Student: How does the starting minibinder sit on its target, a halobacterial output domain-containing protein?

Target: MSETVESQFTVRDIVNDDIWLKDLNRGLTVAVEATSPHYTAEIRQKISDLSTGDTITAELESQNQLRTIWVFDDVEVETEGTAHRATV

Starting design: SEIKRLLETFGRIYEENAGRSLDEIIDRLAAAFRRVYPNVDADDARRALREAFEENPGDPKRALKVALPGLMNLV

Computed backbone of the complex, before any changes:
Amino acid sequence: MSETVESQFTVRDIVNDDIWLKDLNRGLTVAVEATSPHYTAEIRQKISDLSTGDTITAELESQNQLRTIWVFDDVEVETEGTAHRATV
Amino acid sequence: SEIKRLLETFGRIYEENAGRSLDEIIDRLAAAFRRVYPNVDADDARRALREAFEENPGDPKRALKVALPGLMNLV
């Protein structure tokens, strides 16, 4: 049985096909898969817009019994980090 | 990034020790993690690594990815 969590996160890093988040409420680190056959086009678009340093609100569903790998059920960017742009 | 560097370090250690037992590989990975975070308990680090390799037999890159959130949560 999978677990679902809703929280606020900071995007710590994007490494290959994984998005690494820090849970701002519990301080936990999680890895979220950037691709899944179950993602809607809307979720895929939101994922493609994420950058390191963003603060997001997300609903996650666990993909393994160790609860270290997750997928997005929903995601919204709350605050864009400076990594989105390098210009004035 | 720290996560990218840890994954690269873990990958190198795994490749350098691929002929060794899983226990020996886990010991070396845990030691490397504890050089970065010396307050992490050795048995806890080894357990997180072992669980990840047991969950992902035959896929060491995935096992290392699976282990790292658990290791970071010990910090």
């Amino acid at each position: 049985m999978s677990e679902t969590v809703e929280s606020q996160f900071t995007v710590r890093d994007i490494v290959n096909d994984d998005i690494w988040l820090k849970d701002l409420n519990r301080g936990l680190t999680v890895a979220v898969e950037a691709t899944s056959p179950h993602y809607t086009a809307e979720i895929r678009q939101k994922i493609s817009d994420l950058s390191t340093g963003d603060t997001i609100t997300a609903e996650l569903e666990s993909q393994n019994q160790l609860r270290t790998i997750w997928v997005f059920d929903d995601v919204e960017v709350e605050t864009e980090g400076t990594a989105h742009r390098a210009t004035v | 990034s720290e996560i990218k560097r840890l994954l690269e370090t873990f990958g190198r250690i795994y490749e350098e020790n691929a002929g060794r037992s899983l226990d020996e590989i886990i010991d070396r990975l845990a030691a490397a993690f504890r050089r970065v975070y010396p307050n992490v308990d050795a048995d806890d680090a080894r357990r997180a690594l072992r669980e990840a390799f047991e969950e992902n037999p035959g896929d060491p890159k995935r096992a290392l990815k699976v282990a790292l959130p658990g290791l970071m949560n010990l910090v």

Tutor: Helix 4 lies across the target's strands, touching Trp20, Thr29 and neighbouring residues, and forms salt bridges to its Asp18 and Glu33. Helix 1 sits by the target's Arg12 and Trp20, while helix 3 meets a target loop at Asn64 and Leu66. All structures and binding changes here are computed, not measured.

Student: Binder Glu55 hydrogen-bonds to target Asn64 and rests against Leu66. Any benefit from Glu55 to Leu?

Tutor: None; it's a predicted liability. Leucine keeps the Leu66 contact but cannot supply the hydrogen bond, which probably matters. The starting design stays.

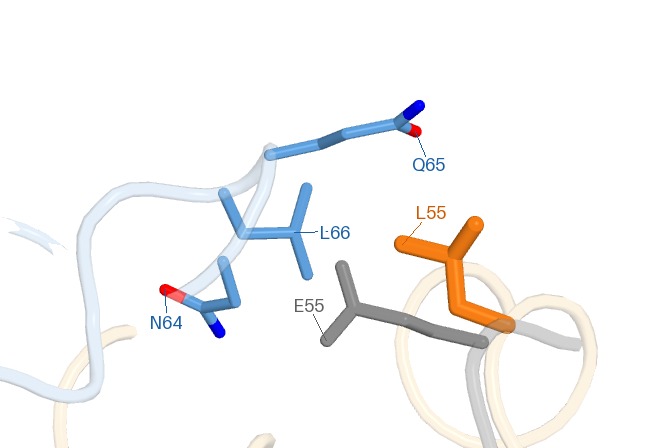
Glu55 to Leu near target Asn64 and Leu66, with the old side chain gray, the new orange and target residues blue. These views use one predicted model apiece and draw its polar contacts as dashes; the description keeps to bonds found in a majority of the models.

Student: Binder Glu51 touches target Leu66, and binder Asn73 meets the target's Leu28 and Thr29 backbone. How do Glu51 to Phe and Asn73 to Ile affect binding?

Tutor: Predicted favourability goes down, and no reliable pose emerges. Added bulk or a lost hydrogen bond could be responsible.

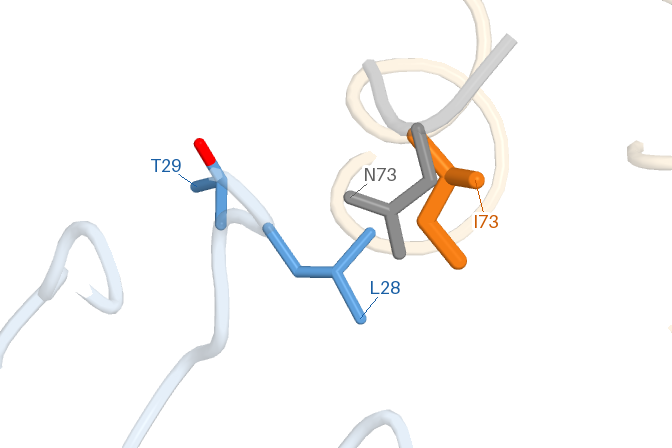
Asn73 to Ile near target Leu28 and Thr29.

Student: Binder Leu49 has no steady target contact, while binder Val66 meets target Thr68 and Ile69. Do Leu49 to Val and Val66 to Ser strengthen binding?

Tutor: Yes, predicted binding strengthens, making this the running best. Ser66 hydrogen-bonds to target Thr68, where valine used its backbone, and helix 1 gains contact with target Val15. The hydroxyl plausibly suits its polar neighbour, though Val49 could contribute indirectly.

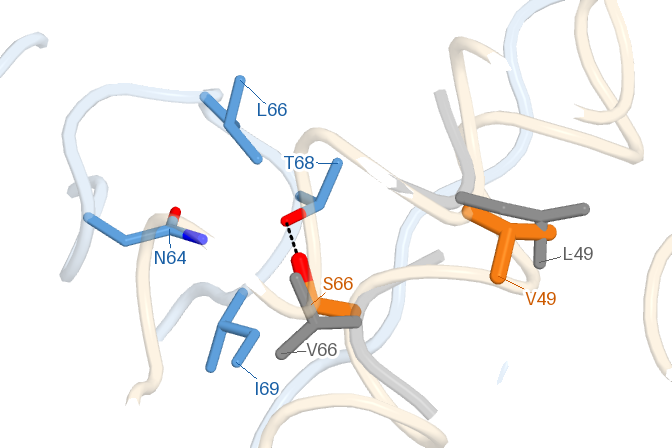
Val66 to Ser and Leu49 to Val, with target Leu66, Thr68 and Ile69.

Student: Binder Pro69 lies against target Trp20 and Thr68. Is the Pro69 to Val variant stronger or weaker?

Tutor: Much stronger in the prediction, so it becomes the running best. Valine keeps both contacts and reaches target Ala31. It probably fits this spot well, while restoring a backbone amide hydrogen that proline denies helix 4.

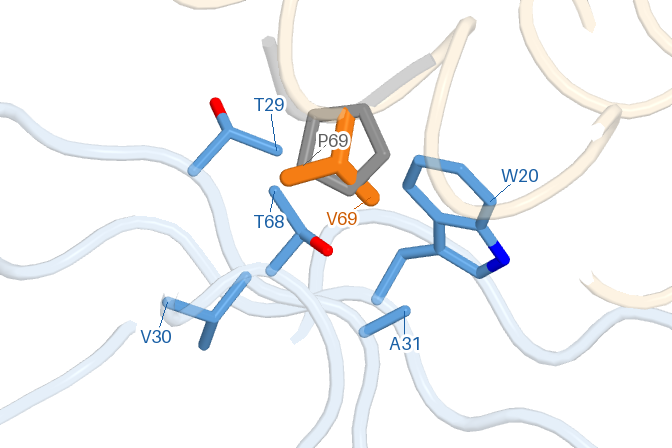
Pro69 to Val near target Trp20, Ala31 and Thr68.

Student: Binder Glu8 has no lasting target contact. Any benefit from Glu8 to Ala?

Tutor: No predicted benefit, no harm. Alanine also stays clear of the target, and Glu8 is kept.

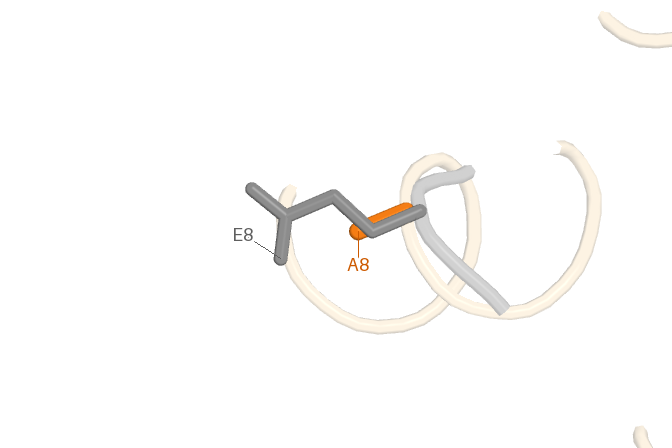
Glu8 to Ala, with no target residue close enough to draw.

Student: Binder Lys4 touches target Val15, binder Glu51 touches target Leu66, and binder Val75 makes no steady contact. How do Lys4 to Arg, Glu51 to Ala and Val75 to Ala affect binding?

Tutor: Computed favourability goes up, and all three carry forward. Arg4 adds a salt bridge to target Asp13 and a hydrogen bond to the Ile14 backbone, while Ala51 still meets Leu66. Arginine's multiple hydrogen-bond donors offer a likely explanation, but no substitution is isolated.

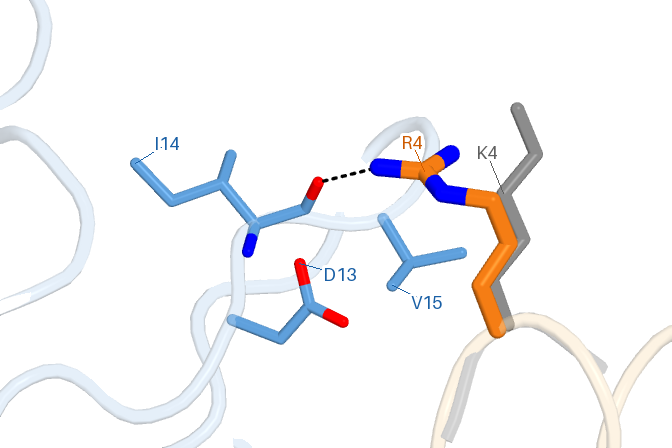
Lys4 to Arg near target Asp13, Ile14 and Val15.

Student: Binder Met72 rests on target Thr29. Does Met72 to Asn strengthen binding?

Tutor: No, predicted binding weakens. Asparagine hydrogen-bonds to target Arg12 but leaves Thr29, suggesting that nonpolar packing is worth more here.

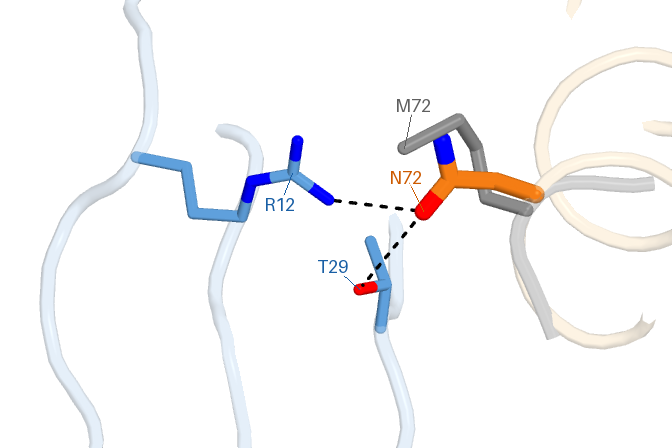
Met72 to Asn near target Arg12 and Thr29.

Student: Binder Ile3 touches target Arg12, Asp13 and Trp20, and binder Lys65 bridges target Asp18 and Glu33. Stronger or weaker with Ile3 to Ser and Lys65 to Ala?

Tutor: Far weaker, as modelled. Ser3 loses Arg12, and Ala65 only grazes the target. Losing both salt bridges probably hurts, though the smaller Ser3 may share the blame.

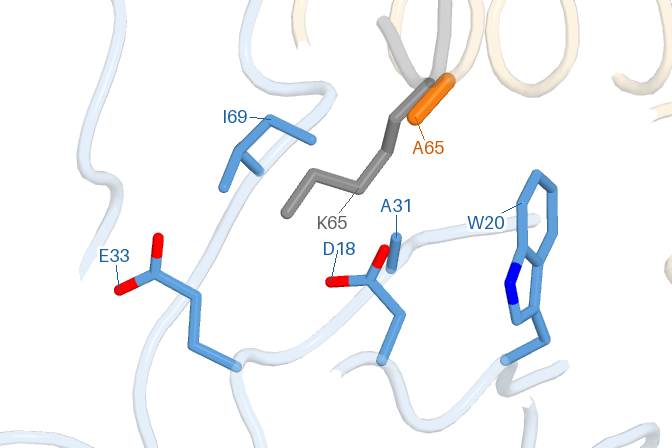
Lys65 to Ala near target Asp18, Trp20 and Glu33.

Student: Binder Leu68 and Val69 both contact target Trp20. Any benefit from Leu68 to Lys with Val69 to Ala?

Tutor: None; the pair is a large predicted liability. Alanine keeps valine's partners, but lysine hardly reaches Trp20. Thinner nonpolar cover on that ring is a plausible cause.

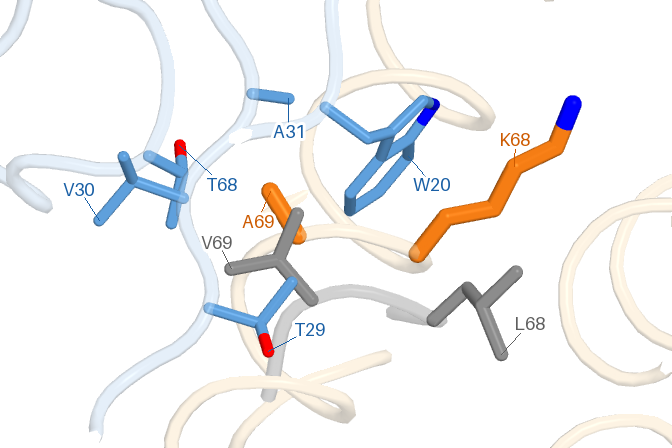
Val69 to Ala and Leu68 to Lys, with target Trp20 and Thr68.

Student: Back to binder Met72, on target Thr29. How does Met72 to Ile affect binding?

Tutor: Predicted favourability is essentially unaffected, so methionine stays. Isoleucine retains Thr29 and adds target Trp20, although binder Arg4 loses its salt bridge. Either hydrophobic side chain seems adequate.

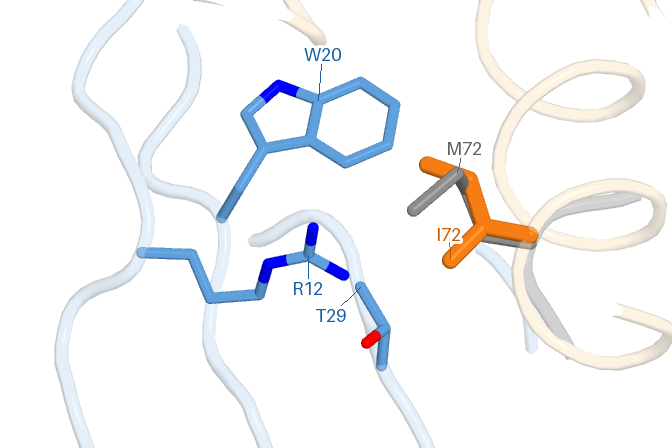
Met72 to Ile near target Arg12, Trp20 and Thr29.

Student: Binder Val69 sits against target Trp20 and Thr68. Does Val69 to Leu strengthen binding?

Tutor: No, computed binding gets much weaker. Leucine additionally touches target Thr29, Val30 and Ala31, but binder Arg62 loses its salt bridge to target Glu33, and binder Met72 leaves Thr29. The larger side chain probably displaces helix 4, so extra contacts need not mean a better fit.

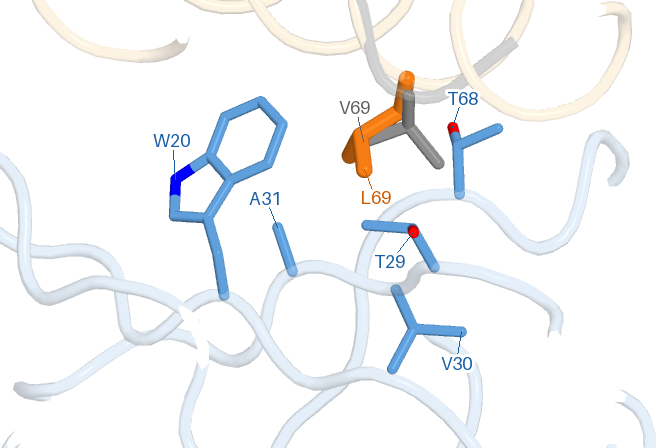
Val69 to Leu near target Trp20, Thr29, Val30 and Ala31.

Student: Binder Arg4, Ser66 and Leu68 engage target Asp13, Thr68 and Trp20, respectively. Stronger or weaker with Arg4 to His, Ser66 to Thr and Leu68 to Phe?

Tutor: Much weaker, by prediction. His4 keeps only target Val15, Thr66 loses the hydrogen bond, and Phe68 still meets Trp20. The missing polar links may explain it.

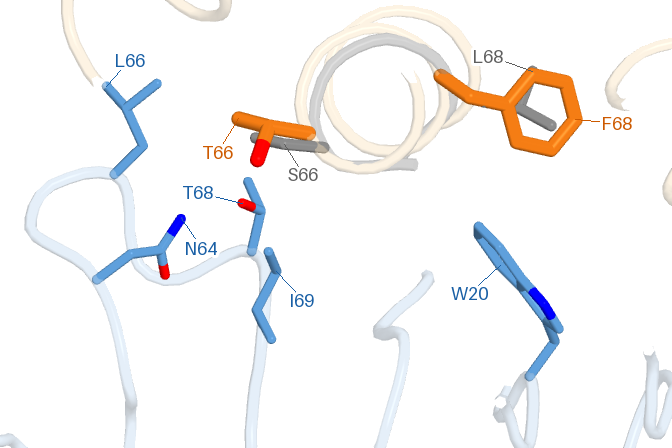
Ser66 to Thr and Leu68 to Phe, with target Trp20, Thr68 and Ile69.

Student: Binder Leu7, Leu68 and Val69 all touch target Trp20, and Leu7 also reaches target Val15. Any benefit from Leu7 to Phe, Leu68 to Phe and Val69 to Ala?

Tutor: None; the predicted penalty is large. Phe68 and Ala69 retain their partners, but Phe7 loses both and merely brushes target Asp18. Aromatic rings may fit poorly here, though the three effects cannot be separated.

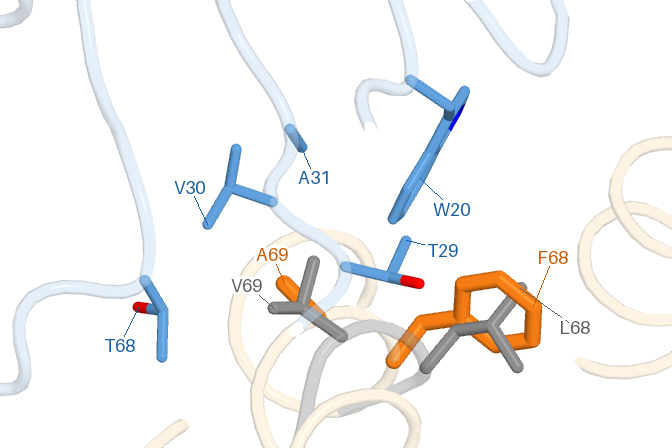
Val69 to Ala and Leu68 to Phe, with target Trp20 and Thr68.

Student: Binder Glu55 hydrogen-bonds to the target's Asn64 loop, and binder Lys65 pairs with target Asp18 and Glu33. How do Glu55 to Pro and Lys65 to Glu affect binding?

Tutor: Predicted favourability falls steeply, leaving no trustworthy pose. Glu65 would face two like charges, and proline could distort helix 3 while removing the loop hydrogen bonds.

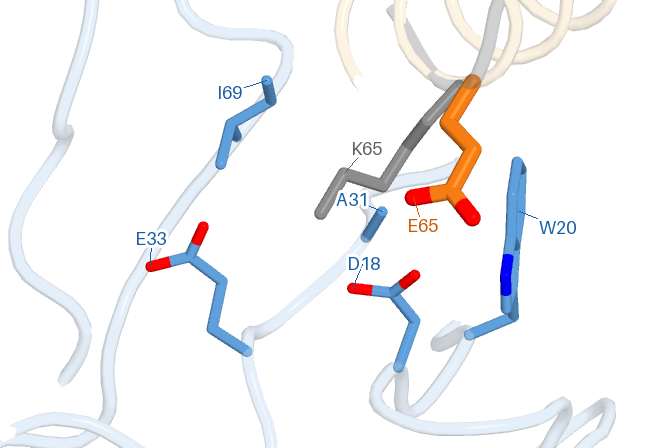
Lys65 to Glu, laid onto the earlier design's pose, near target Asp18 and Glu33.

Student: Binder Val69 meets target Trp20 and Thr68, and binder Asn73 meets target Leu28 and Thr29. Do Val69 to Ser and Asn73 to Leu strengthen binding?

Tutor: No, modelled binding stays about the same, and neither is kept. Ser69 retains both contacts and hydrogen-bonds to the target's Thr68 backbone, while Leu73 keeps only Leu28. The gained hydrogen bond may offset the one lost to Thr29.

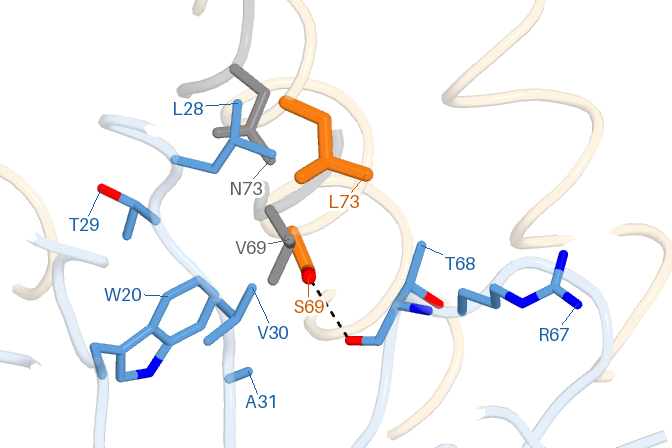
Val69 to Ser and Asn73 to Leu, with target Trp20, Leu28, Thr29 and Thr68.

Student: Binder Leu7 covers target Val15 and Trp20, and binder Lys65 bridges target Asp18 and Glu33. Stronger or weaker with Leu7 to Ile and Lys65 to Glu?

Tutor: Far weaker in the prediction, with no dependable pose. Both Glu65 variants behave this way, which suggests charge repulsion, although neither tests it alone.

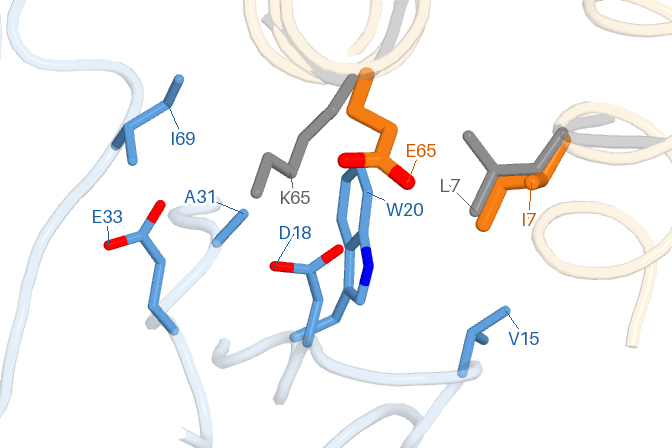
Lys65 to Glu and Leu7 to Ile, laid onto the earlier design's pose, with target Val15, Asp18 and Glu33.

Student: From those same binder residues and contacts, any benefit from Leu7 to Asp with Lys65 to Arg?

Tutor: None; it's a large predicted liability. Asp7 hydrogen-bonds to target Asn16 but leaves Trp20. Arg65 pairs with Asp18 but not Glu33, and binder Arg4 loses its salt bridge. Keeping the positive charge is evidently insufficient in this combination.

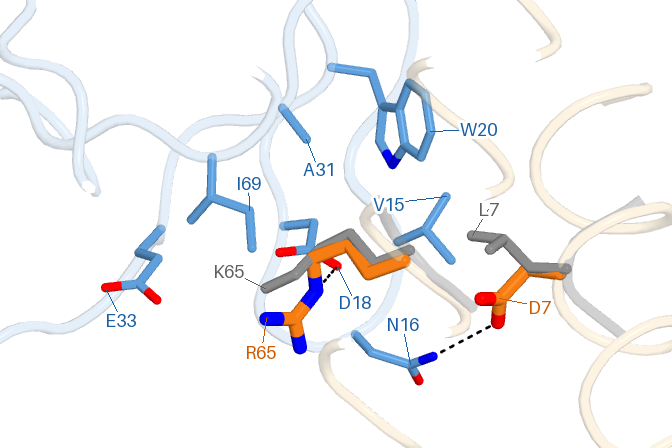
Lys65 to Arg and Leu7 to Asp, with target Asn16, Asp18, Trp20 and Glu33.

Student: Which design is best overall?

Tutor: The one combining Lys4 to Arg, Leu49 to Val, Glu51 to Ala, Val66 to Ser, Pro69 to Val and Val75 to Ala. It has a confidently modelled interface and is predicted to bind far better than the start.

Final design: SEIRRLLETFGRIYEENAGRSLDEIIDRLAAAFRRVYPNVDADDARRAVRAAFEENPGDPKRALKSALVGLMNLA

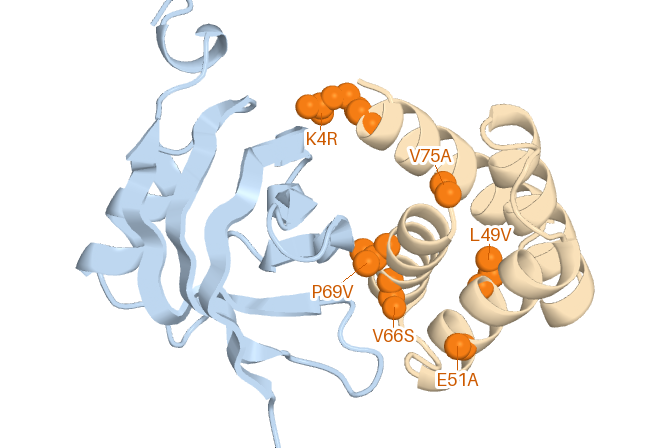
The final complex, with the target pale blue, the binder pale orange and side chains that differ from the start as orange spheres.

Student: What does this target want from a binder?

Tutor: The predictions favor nonpolar cover around its Trp20, from binder Ile3, Leu7, Leu68 and a compact Val69, with methionine or isoleucine at binder position 72 against its Thr29. They favor positive partners for its acids: binder Arg4 for Asp13, Arg62 for Glu33, and Lys65 for both Asp18 and Glu33. Binder Glu55 and Ser66 supply hydrogen bonds to the target's Asn64 loop and Thr68.

The clearest things to avoid in the binder are leucine or proline at 69, leucine at 55 and asparagine at 72. With less certainty, because they come only in combinations, the predictions also disfavor removing or reversing the charge at 65, and charged or aromatic residues at 7 and 68.